Biochemist: The target is the type VI secretion system amidase immunity protein Tai4, from Burkholderiales.

Target sequence: MTPNLSTPRGPRTCPAWAARLLLPLAGLAGVPAQANDFPTLERVLYVQECMREHPGSNFEMVSKCACAQEAIASEMRFEDYSAIHALFNANTIGGERGAYIRDNESLQVQIRRYREVQTRAKRACFVIR

Starting nanobody: QVQLVESGGGLVQAGGSLKVSCAASGRTSRILITAWFRQAPGKEREFVSGIVVFDVTHYADSVKGRFTISRDNTKNTVSLQMDSLKPEDTAVYYCAATLKVPEYVSRPEEYDYWGQGTQVTVSS

A model of the two together, with the target as the first chain:
């Protein structure tokens, strides 16, 4: 019989009380459905658009753009995002086409809000500097 | 992708009121403008009213002050309340939607999705 020289010195790092503490925290960490009300398809479409606008390594940018989507969803309900996203895309048209959008001050306030939320989310998630 | 169904048409006396509704289904989150057009027999389809996201409304001069367009996002419906109706308002009323920016809200050729229409008849 050889002596057991490699006996672990540390106790088990996850005692029963630690598991109980993790269980209440996991229960409390149950995210309210209202925090991110984006449909799954719309979350995927956001990440794809974000990755297209900000090229980089696939794993890195998927993670960062997913982070940005969660950040936006914490500031905007999907209904508001959807309306603003449609409006923002419309604002890029020059000339007389779209003047009824570009010249409307209340719509421009919404477009500005959209840009600010996007920039803040992307910066916080390191999509941009 | 987007389906539109009108309802609420009918026969009404001149001076009366009627409400038509447009229910949208499918991928409605991308709709930029929903509009009402009408076509009387032997005439071209003409713009009546439109509603842009964030409830920015537009009216043809012939209906301004008499018609009111509104949106209920919980039901995905756009409604047209028509008051002080005249025999000249007799037409088939069409709901239309676009995801793109038309040159003018009143340009029917730039609307991608159309309902089947609902008949509104105003008798003398």
């Amino acid at each position: 019989m050889t002596p057991n020289l490699s006996t672990p010195r540390g106790p088990r790092t996850c005692p029963a009380w630690a598991a109980r503490l993790l269980l209440p925290l996991a229960g409390l960490a149950g995210v309210p459905a209202q925090a991110n009300d984006f449909p799954t398809l719309e979350r995927v479409l956001y990440v794809q658009e974000c990755m297209r606008e900000h090229p980089g390594s696939n794993f890195e940018m998927v993670s960062k753009c997913a982070c940005a989507q969660e950040a936006i969803a914490s500031e905007m309900r999907f209904e508001d995002y959807s309306a603003i996203h449609a409006l923002f895309n419309a604002n890029t048209i020059g000339g007389e086409r779209g003047a009824y959008i570009r010249d409307n001050e209340s719509l421009q306030v919404q477009i500005r809000r959209y840009r600010e939320v996007q920039t803040r989310a992307k910066r916080a998630c390191f999509v941009i500097r | 992708q987007v389906q539109l169904v009108e309802s609420g048409g009918g026969l009404v006396q001149a001076g009366g009121s009627l409400k038509v509704s447009c229910a949208a289904s499918g991928r409605t989150s991308r709709i930029l403008i929903t509009a009402w057009f009408r076509q009387a027999p032997g005439k071209e389809r003409e713009f009546v009213s439109g509603i842009v996201v964030f409830d920015v409304t537009h009216y043809a001069d012939s209906v301004k002050g008499r018609f009111t367009i509104s949106r209920d996002n919980t039901k995905n419906t756009v409604s047209l309340q028509m008051d002080s109706l005249k025999p000249e308002d007799t037409a088939v009323y069409y709901c239309a939607a676009t995801l793109k920016v038309p040159e003018y809200v009143s340009r029917p050729e730039e609307y991608d999705y159309w309902g089947q229409g609902t008949q509104v008849t105003v008798s003398s």

All structures and binding outcomes here come from a prediction model rather than from measurements.

The first trial swaps H to Y at position 58, numbering sequentially along the binder. Is that a gain, a loss or neutral for binding?

Structural biologist: A predicted gain. In CDR2, H58 only grazes the target's Y100, whereas tyrosine lies against it and hydrogen bonds to its backbone. The longer reach and added hydroxyl probably explain the benefit. This becomes the running best.

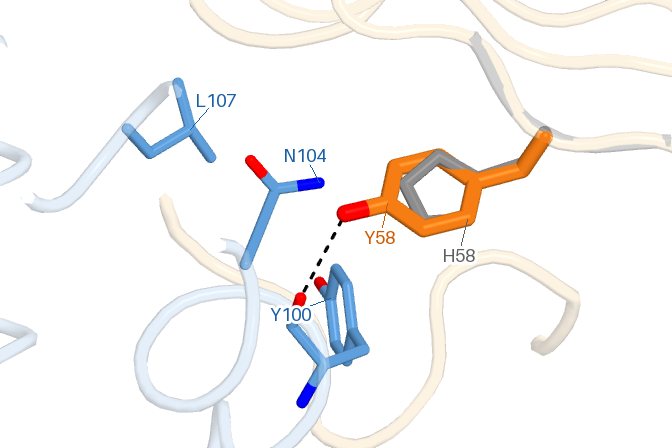
H to Y at position 58, with the old side chain gray, the new one orange, and target residues Y100, N104 and L107 blue. Throughout, dashed lines are the polar contacts of just the one model drawn; the text counts only contacts that most of the models share.

Biochemist: Suppose someone swaps V to Y at position 53 and Y to F at position 104. Is that an upgrade?

Structural biologist: Yes, a predicted upgrade, and both carry forward. In CDR2, V53 touches target A83 and L87; tyrosine keeps A83, reaches E79 and hydrogen bonds to D80, while binder V52 takes up L87. In CDR3, Y104 skims target Y100, whereas phenylalanine rests against E96 and R97. Some contacts disappear, including binder E110's salt bridge to target R97. Either swap could be responsible for the gain.

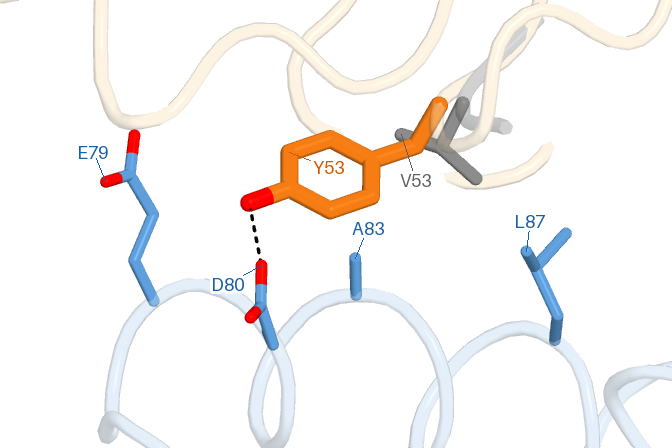
V to Y at position 53, with target E79, D80, A83 and L87.

Biochemist: Is a variant with L to T at position 32, Y to W at position 53 and F to Q at position 104 worse than the running best?

Structural biologist: Yes, it is predicted to be far worse, with no reliable placement on the target. In the running best, L32 in CDR1 touches target A83, Y53 bonds to target D80, and F104 covers target E96 and R97. Losing the hydroxyl or the nonpolar surfaces could each matter.

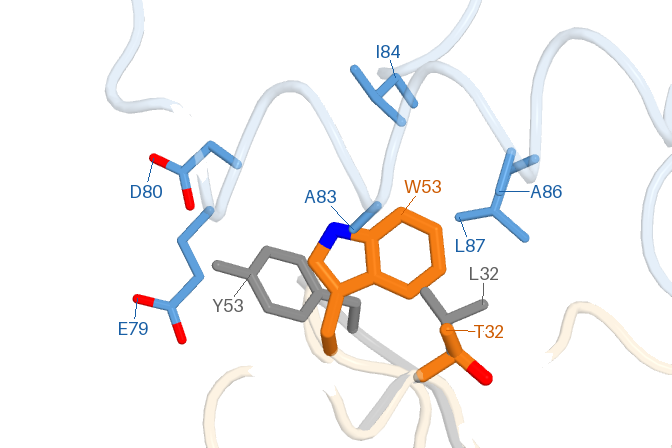
L to T at position 32 and Y to W at position 53, with target E79, D80, A83 and L87.

Biochemist: Is it true that E to D at position 103 and V to I at position 105 leave binding unaffected?

Structural biologist: No, predicted binding rises, and both join the running best. Either acid at 103 forms a salt bridge with target R97 and a backbone hydrogen bond with G98, and either residue at 105 meets target Y100. The fit may be snugger, but these unchanged contacts don't explain the gain.

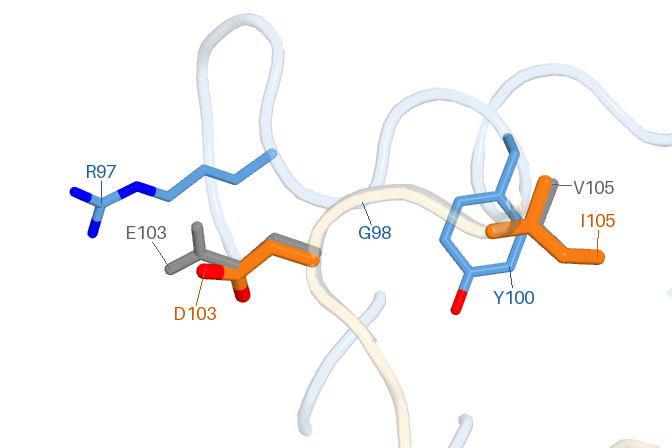
E to D at position 103 and V to I at position 105, with target R97, G98 and Y100.

Biochemist: Would D to S at position 103 with F to Y at position 104 bind more weakly or more strongly?

Structural biologist: Probably neither; the predictions are roughly equal, so the running best stands. Serine replaces the salt bridge to target R97 with a hydrogen bond and keeps the backbone bond to G98. Tyrosine covers target E96 and R97 as phenylalanine does. The charge at 103 appears dispensable here.

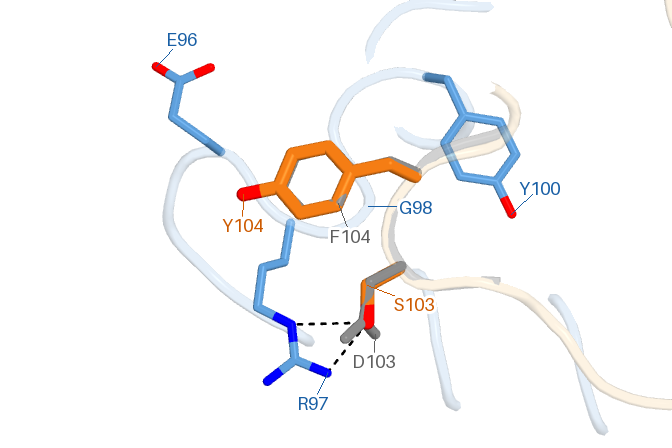
D to S at position 103 and F to Y at position 104, with target E96, R97 and G98.

Biochemist: Is binding gained or reduced with Y to Q at position 58?

Structural biologist: Greatly reduced, in the prediction. Tyrosine's contacts with target Y100 and N104 vanish, and the binder sits differently, with glutamine against target F126. Glutamine can also hydrogen bond, so the ring's shape and reach probably matter.

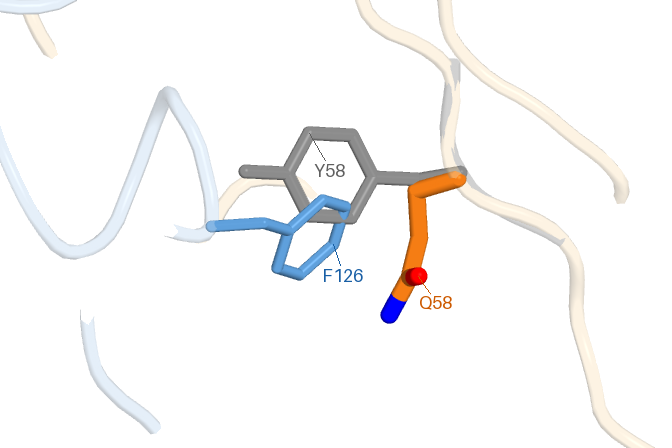
Y to Q at position 58, with target F126.

Biochemist: How would you label P to Y at position 102 with F to W at position 104: gain, loss or neutral?

Structural biologist: A large predicted loss. In the running best, P102 makes a backbone hydrogen bond to target Y100, and F104 meets target E96 and R97. The variant docks differently, with Y102's backbone bonding to target Q110 and W104 against target M76, D80, I84 and R113. The bulkier loop may no longer fit its original site.

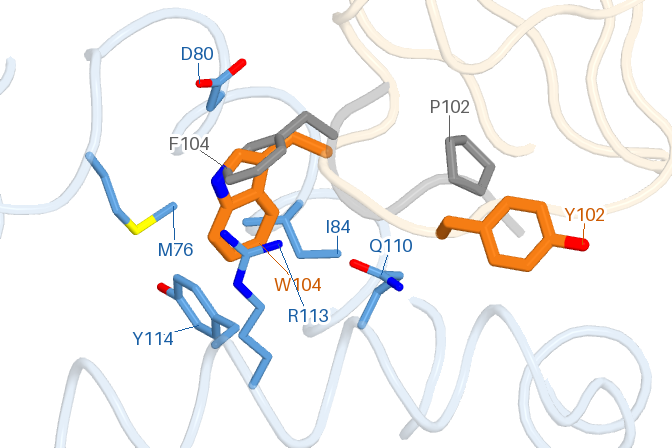
P to Y at position 102 and F to W at position 104, with target M76, D80, I84, Q110 and R113.

Biochemist: Suppose the swaps are I to T at position 33 and F to Y at position 54. An upgrade?

Structural biologist: No, a steep predicted downgrade, leaving the binder's position uncertain. Before the swaps, I33 brushes target Y100 and F54 nestles against target I84 and Q110. Each swap adds a hydroxyl to a nonpolar position, which may be costly to bury, though neither is tested alone.

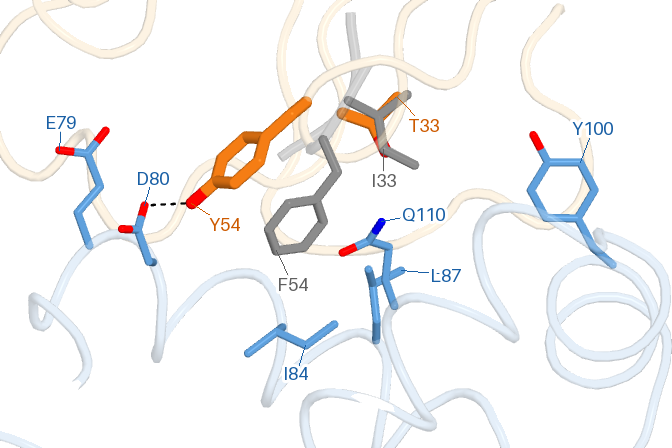
I to T at position 33 and F to Y at position 54, with target I84, Y100 and Q110.

Biochemist: Is V to N at position 52 worse for binding than the running best?

Structural biologist: Yes, far worse as modelled, and no convincing complex emerges. V52 makes a hydrophobic contact with target L87. An amide there would probably give up water without finding a hydrogen bond partner.

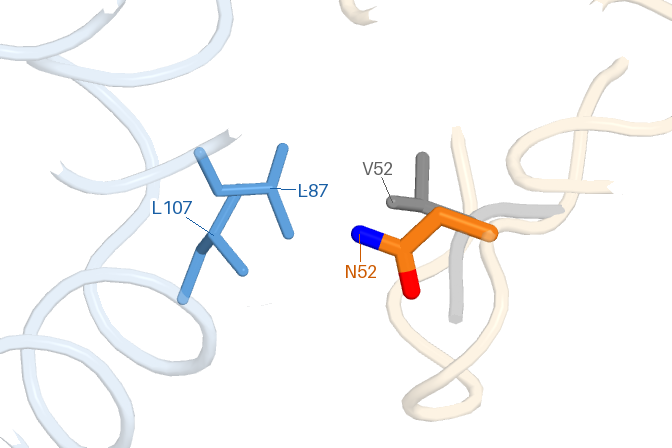
V to N at position 52, with target L87 and L107.

Biochemist: Would Y to D at position 53 and D to E at position 103 leave binding unaffected?

Structural biologist: No, predicted binding drops sharply, with no dependable arrangement. Y53 donates a hydrogen bond to target D80, while aspartate would bring negative charge toward D80 and E79. That is the likelier culprit, since E103 pairs with target R97 in an earlier running best, just as D103 does.

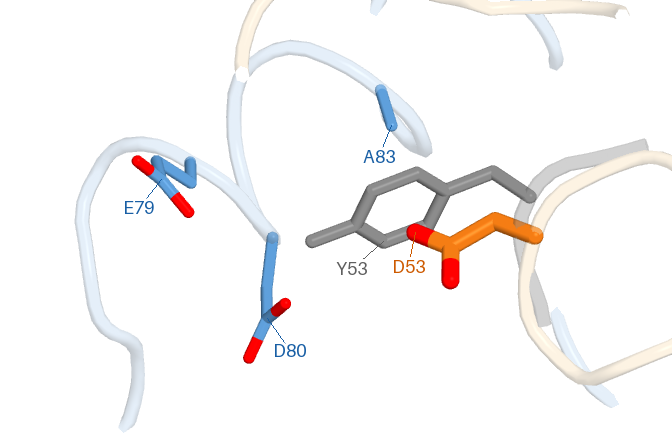
Y to D at position 53, with target E79, D80 and A83.

Biochemist: Does F to Y at position 104 alone make binding weaker or stronger?

Structural biologist: Probably neither; it is computed to be about equal, and F104 stays. Both rings lie along target E96 and R97, so the hydroxyl seems to make little difference in this setting.

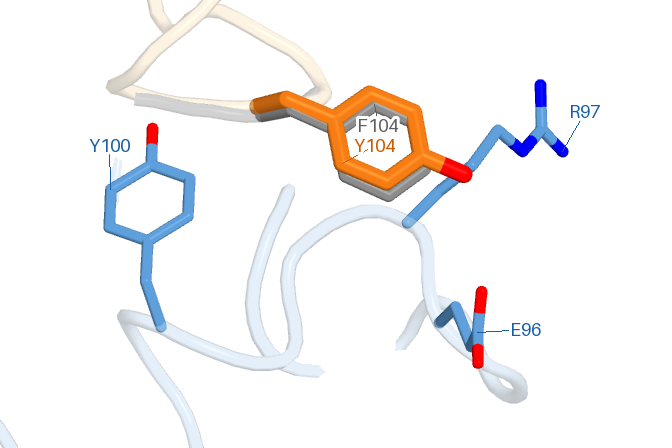
F to Y at position 104, with target E96, R97 and Y100.

Biochemist: Is binding gained or reduced with Y to R at position 53 and I to W at position 105?

Structural biologist: Heavily reduced, according to the prediction, which cannot place the binder reliably. Arginine might seem suited to target D80, but it gives up the tyrosine ring that lies against D80 and A83. Tryptophan may be too large where I105 meets target Y100. Either could be responsible.

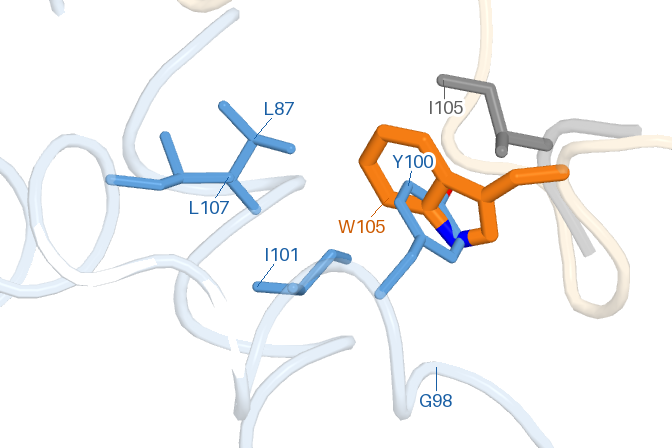
I to W at position 105, with target L87, Y100 and I101.

Biochemist: Is I to F at position 105 a gain, a loss or neutral?

Structural biologist: A large predicted loss. Isoleucine sits against target Y100, but with phenylalanine the binder shifts, and residue 105 meets target A83 and L87 while its backbone bonds to D80. Valine and isoleucine both fit the original site, which suggests it has too little room for a ring.

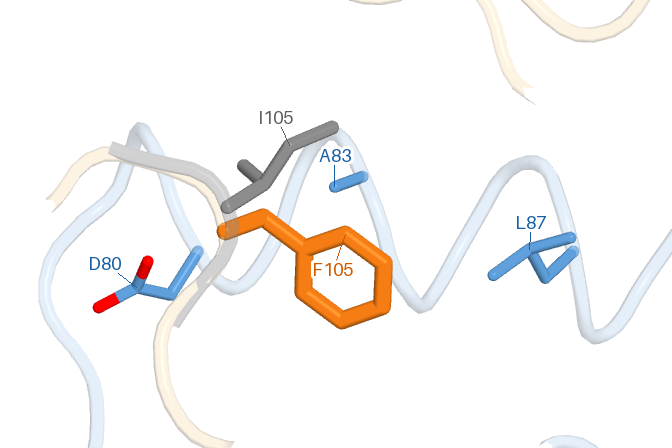
I to F at position 105, with target D80, A83 and L87.

Biochemist: Suppose someone swaps V to Q at position 52 and Y to H at position 53. Would that be an upgrade?

Structural biologist: No, a major predicted downgrade. Glutamine only skims target L87, which valine contacts well. Histidine touches target E79 and A83 but lacks tyrosine's bond to D80. Although binder F54 picks up target D80, binder L32 loses target L87, and binder Y58 loses its bond to target Y100, so the disturbance seems to spread.

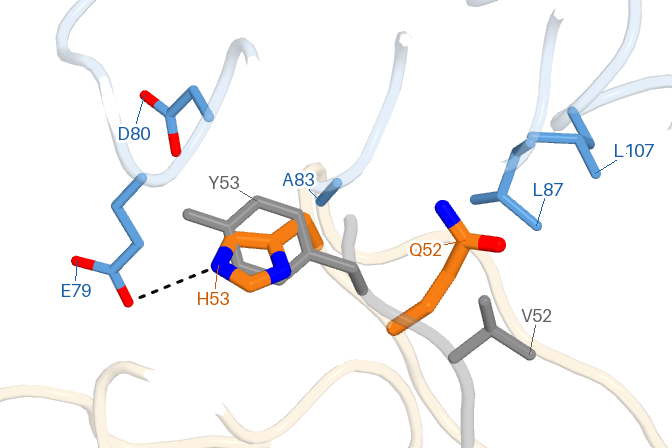
V to Q at position 52 and Y to H at position 53, with target E79, D80, A83 and L87.

Biochemist: Is V to N at position 52 with V to G at position 56 worse than the running best?

Structural biologist: Yes, it is expected to bind far worse, and its placement is unresolved. The valines supply nonpolar contacts, V52 with target L87 and V56 with target S106 and L107. Glycine removes a side chain, but N52 alone already causes a large drop, so glycine's share is unknown.

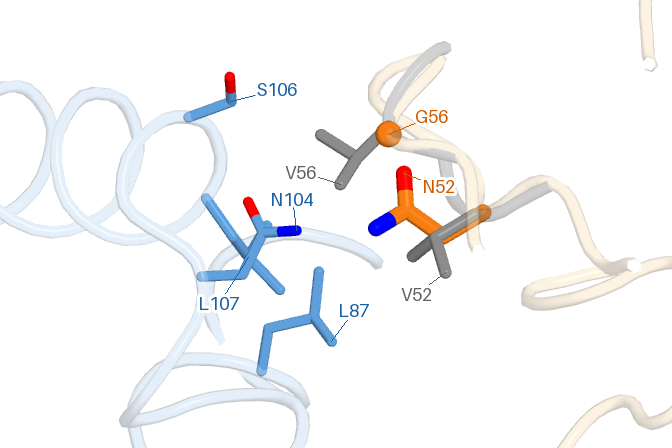
V to N at position 52 and V to G at position 56, with target L87, S106 and L107.

Biochemist: Is it true that Y to Q at position 58 and F to M at position 104 leave binding unchanged?

Structural biologist: No, modelled binding falls steeply. The rings that met target Y100, N104, E96 and R97 are gone, and the binder relocates, with Q58 against target F126 and M104 lacking a consistent partner. This resembles Q58 alone, so methionine need not be to blame.

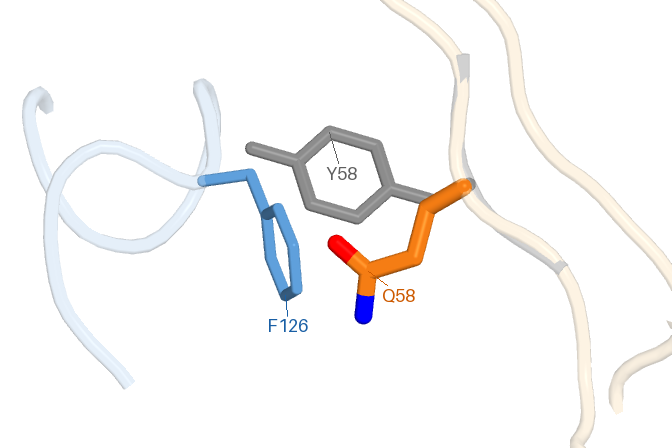
Y to Q at position 58, with target F126.

Biochemist: Would I to P at position 31, L to I at position 32 and T to P at position 57 make binding weaker or stronger?

Structural biologist: Stronger, the prediction suggests, and all three are kept. Residue 31 has no lasting target contact either way, residue 57 still just brushes target N104, and residue 32 keeps target A83 but loses L87. The new contacts arise elsewhere: binder R30's backbone bonds to target E79, binder I33 settles against target Y100, and binder V52 reaches target L107. The prolines may stiffen CDR1 and CDR2 in useful shapes, but no single swap can take the credit.

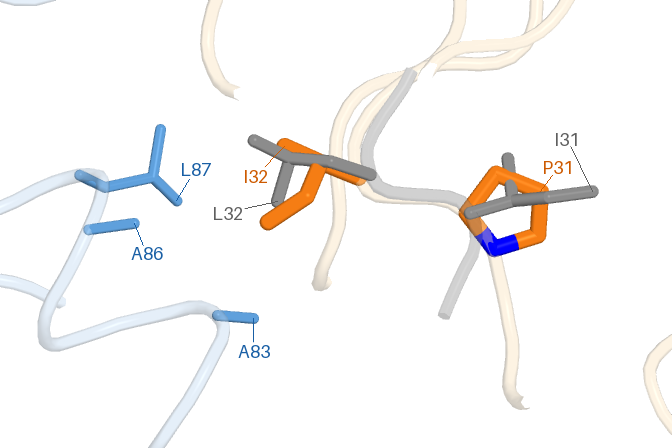
I to P at position 31 and L to I at position 32, with target A83, A86 and L87.

Biochemist: Which design is best overall?

Structural biologist: That one, which is predicted to bind far better than the start, with a confidently modelled interface. It carries the new residues P31, I32, Y53, P57, Y58, D103, F104 and I105.

Its sequence is: QVQLVESGGGLVQAGGSLKVSCAASGRTSRPIITAWFRQAPGKEREFVSGIVYFDVPYYADSVKGRFTISRDNTKNTVSLQMDSLKPEDTAVYYCAATLKVPDFISRPEEYDYWGQGTQVTVSS

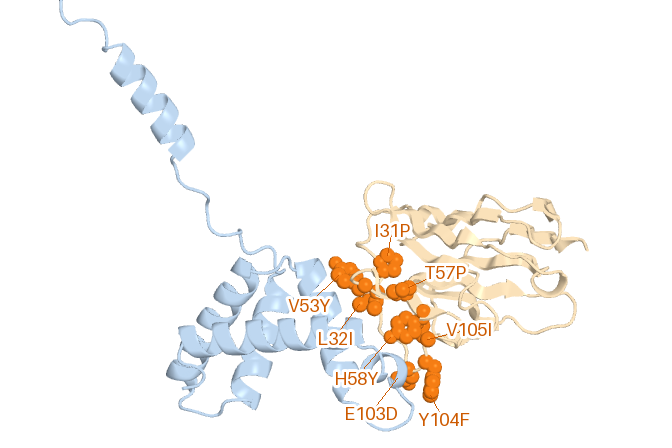
The whole final complex, with the target pale blue, the binder pale orange and side chains that differ from the start as orange spheres.

Biochemist: What does this target want from a binder?

Structural biologist: The predictions favor surrounding target Y100, using a tyrosine at binder position 58 that bonds to its backbone, the backbone of binder P102, and aliphatic side chains at 33 and 105.

Along the target's helices, they favor compact nonpolar residues at binder positions 32, 52, 56 and 101, covering target A83, A86, L87, A90 and L107. Phenylalanine at 54 meets target I84 and Q110, and tyrosine at 53 offers both a ring and a hydrogen bond to target D80.

At the target's loop from E96 to G98, they favor a short hydrogen bond acceptor at binder position 103, either aspartate or serine, beside phenylalanine or tyrosine at 104. Prolines at 31 and 57 may help indirectly.

They argue most directly against asparagine at 52, glutamine at 58 and phenylalanine at 105. With less certainty, because those swaps come in combinations, they also discourage replacing tyrosine at 53, adding hydroxyls at 33 and 54, and crowding 102 and 104 with larger rings.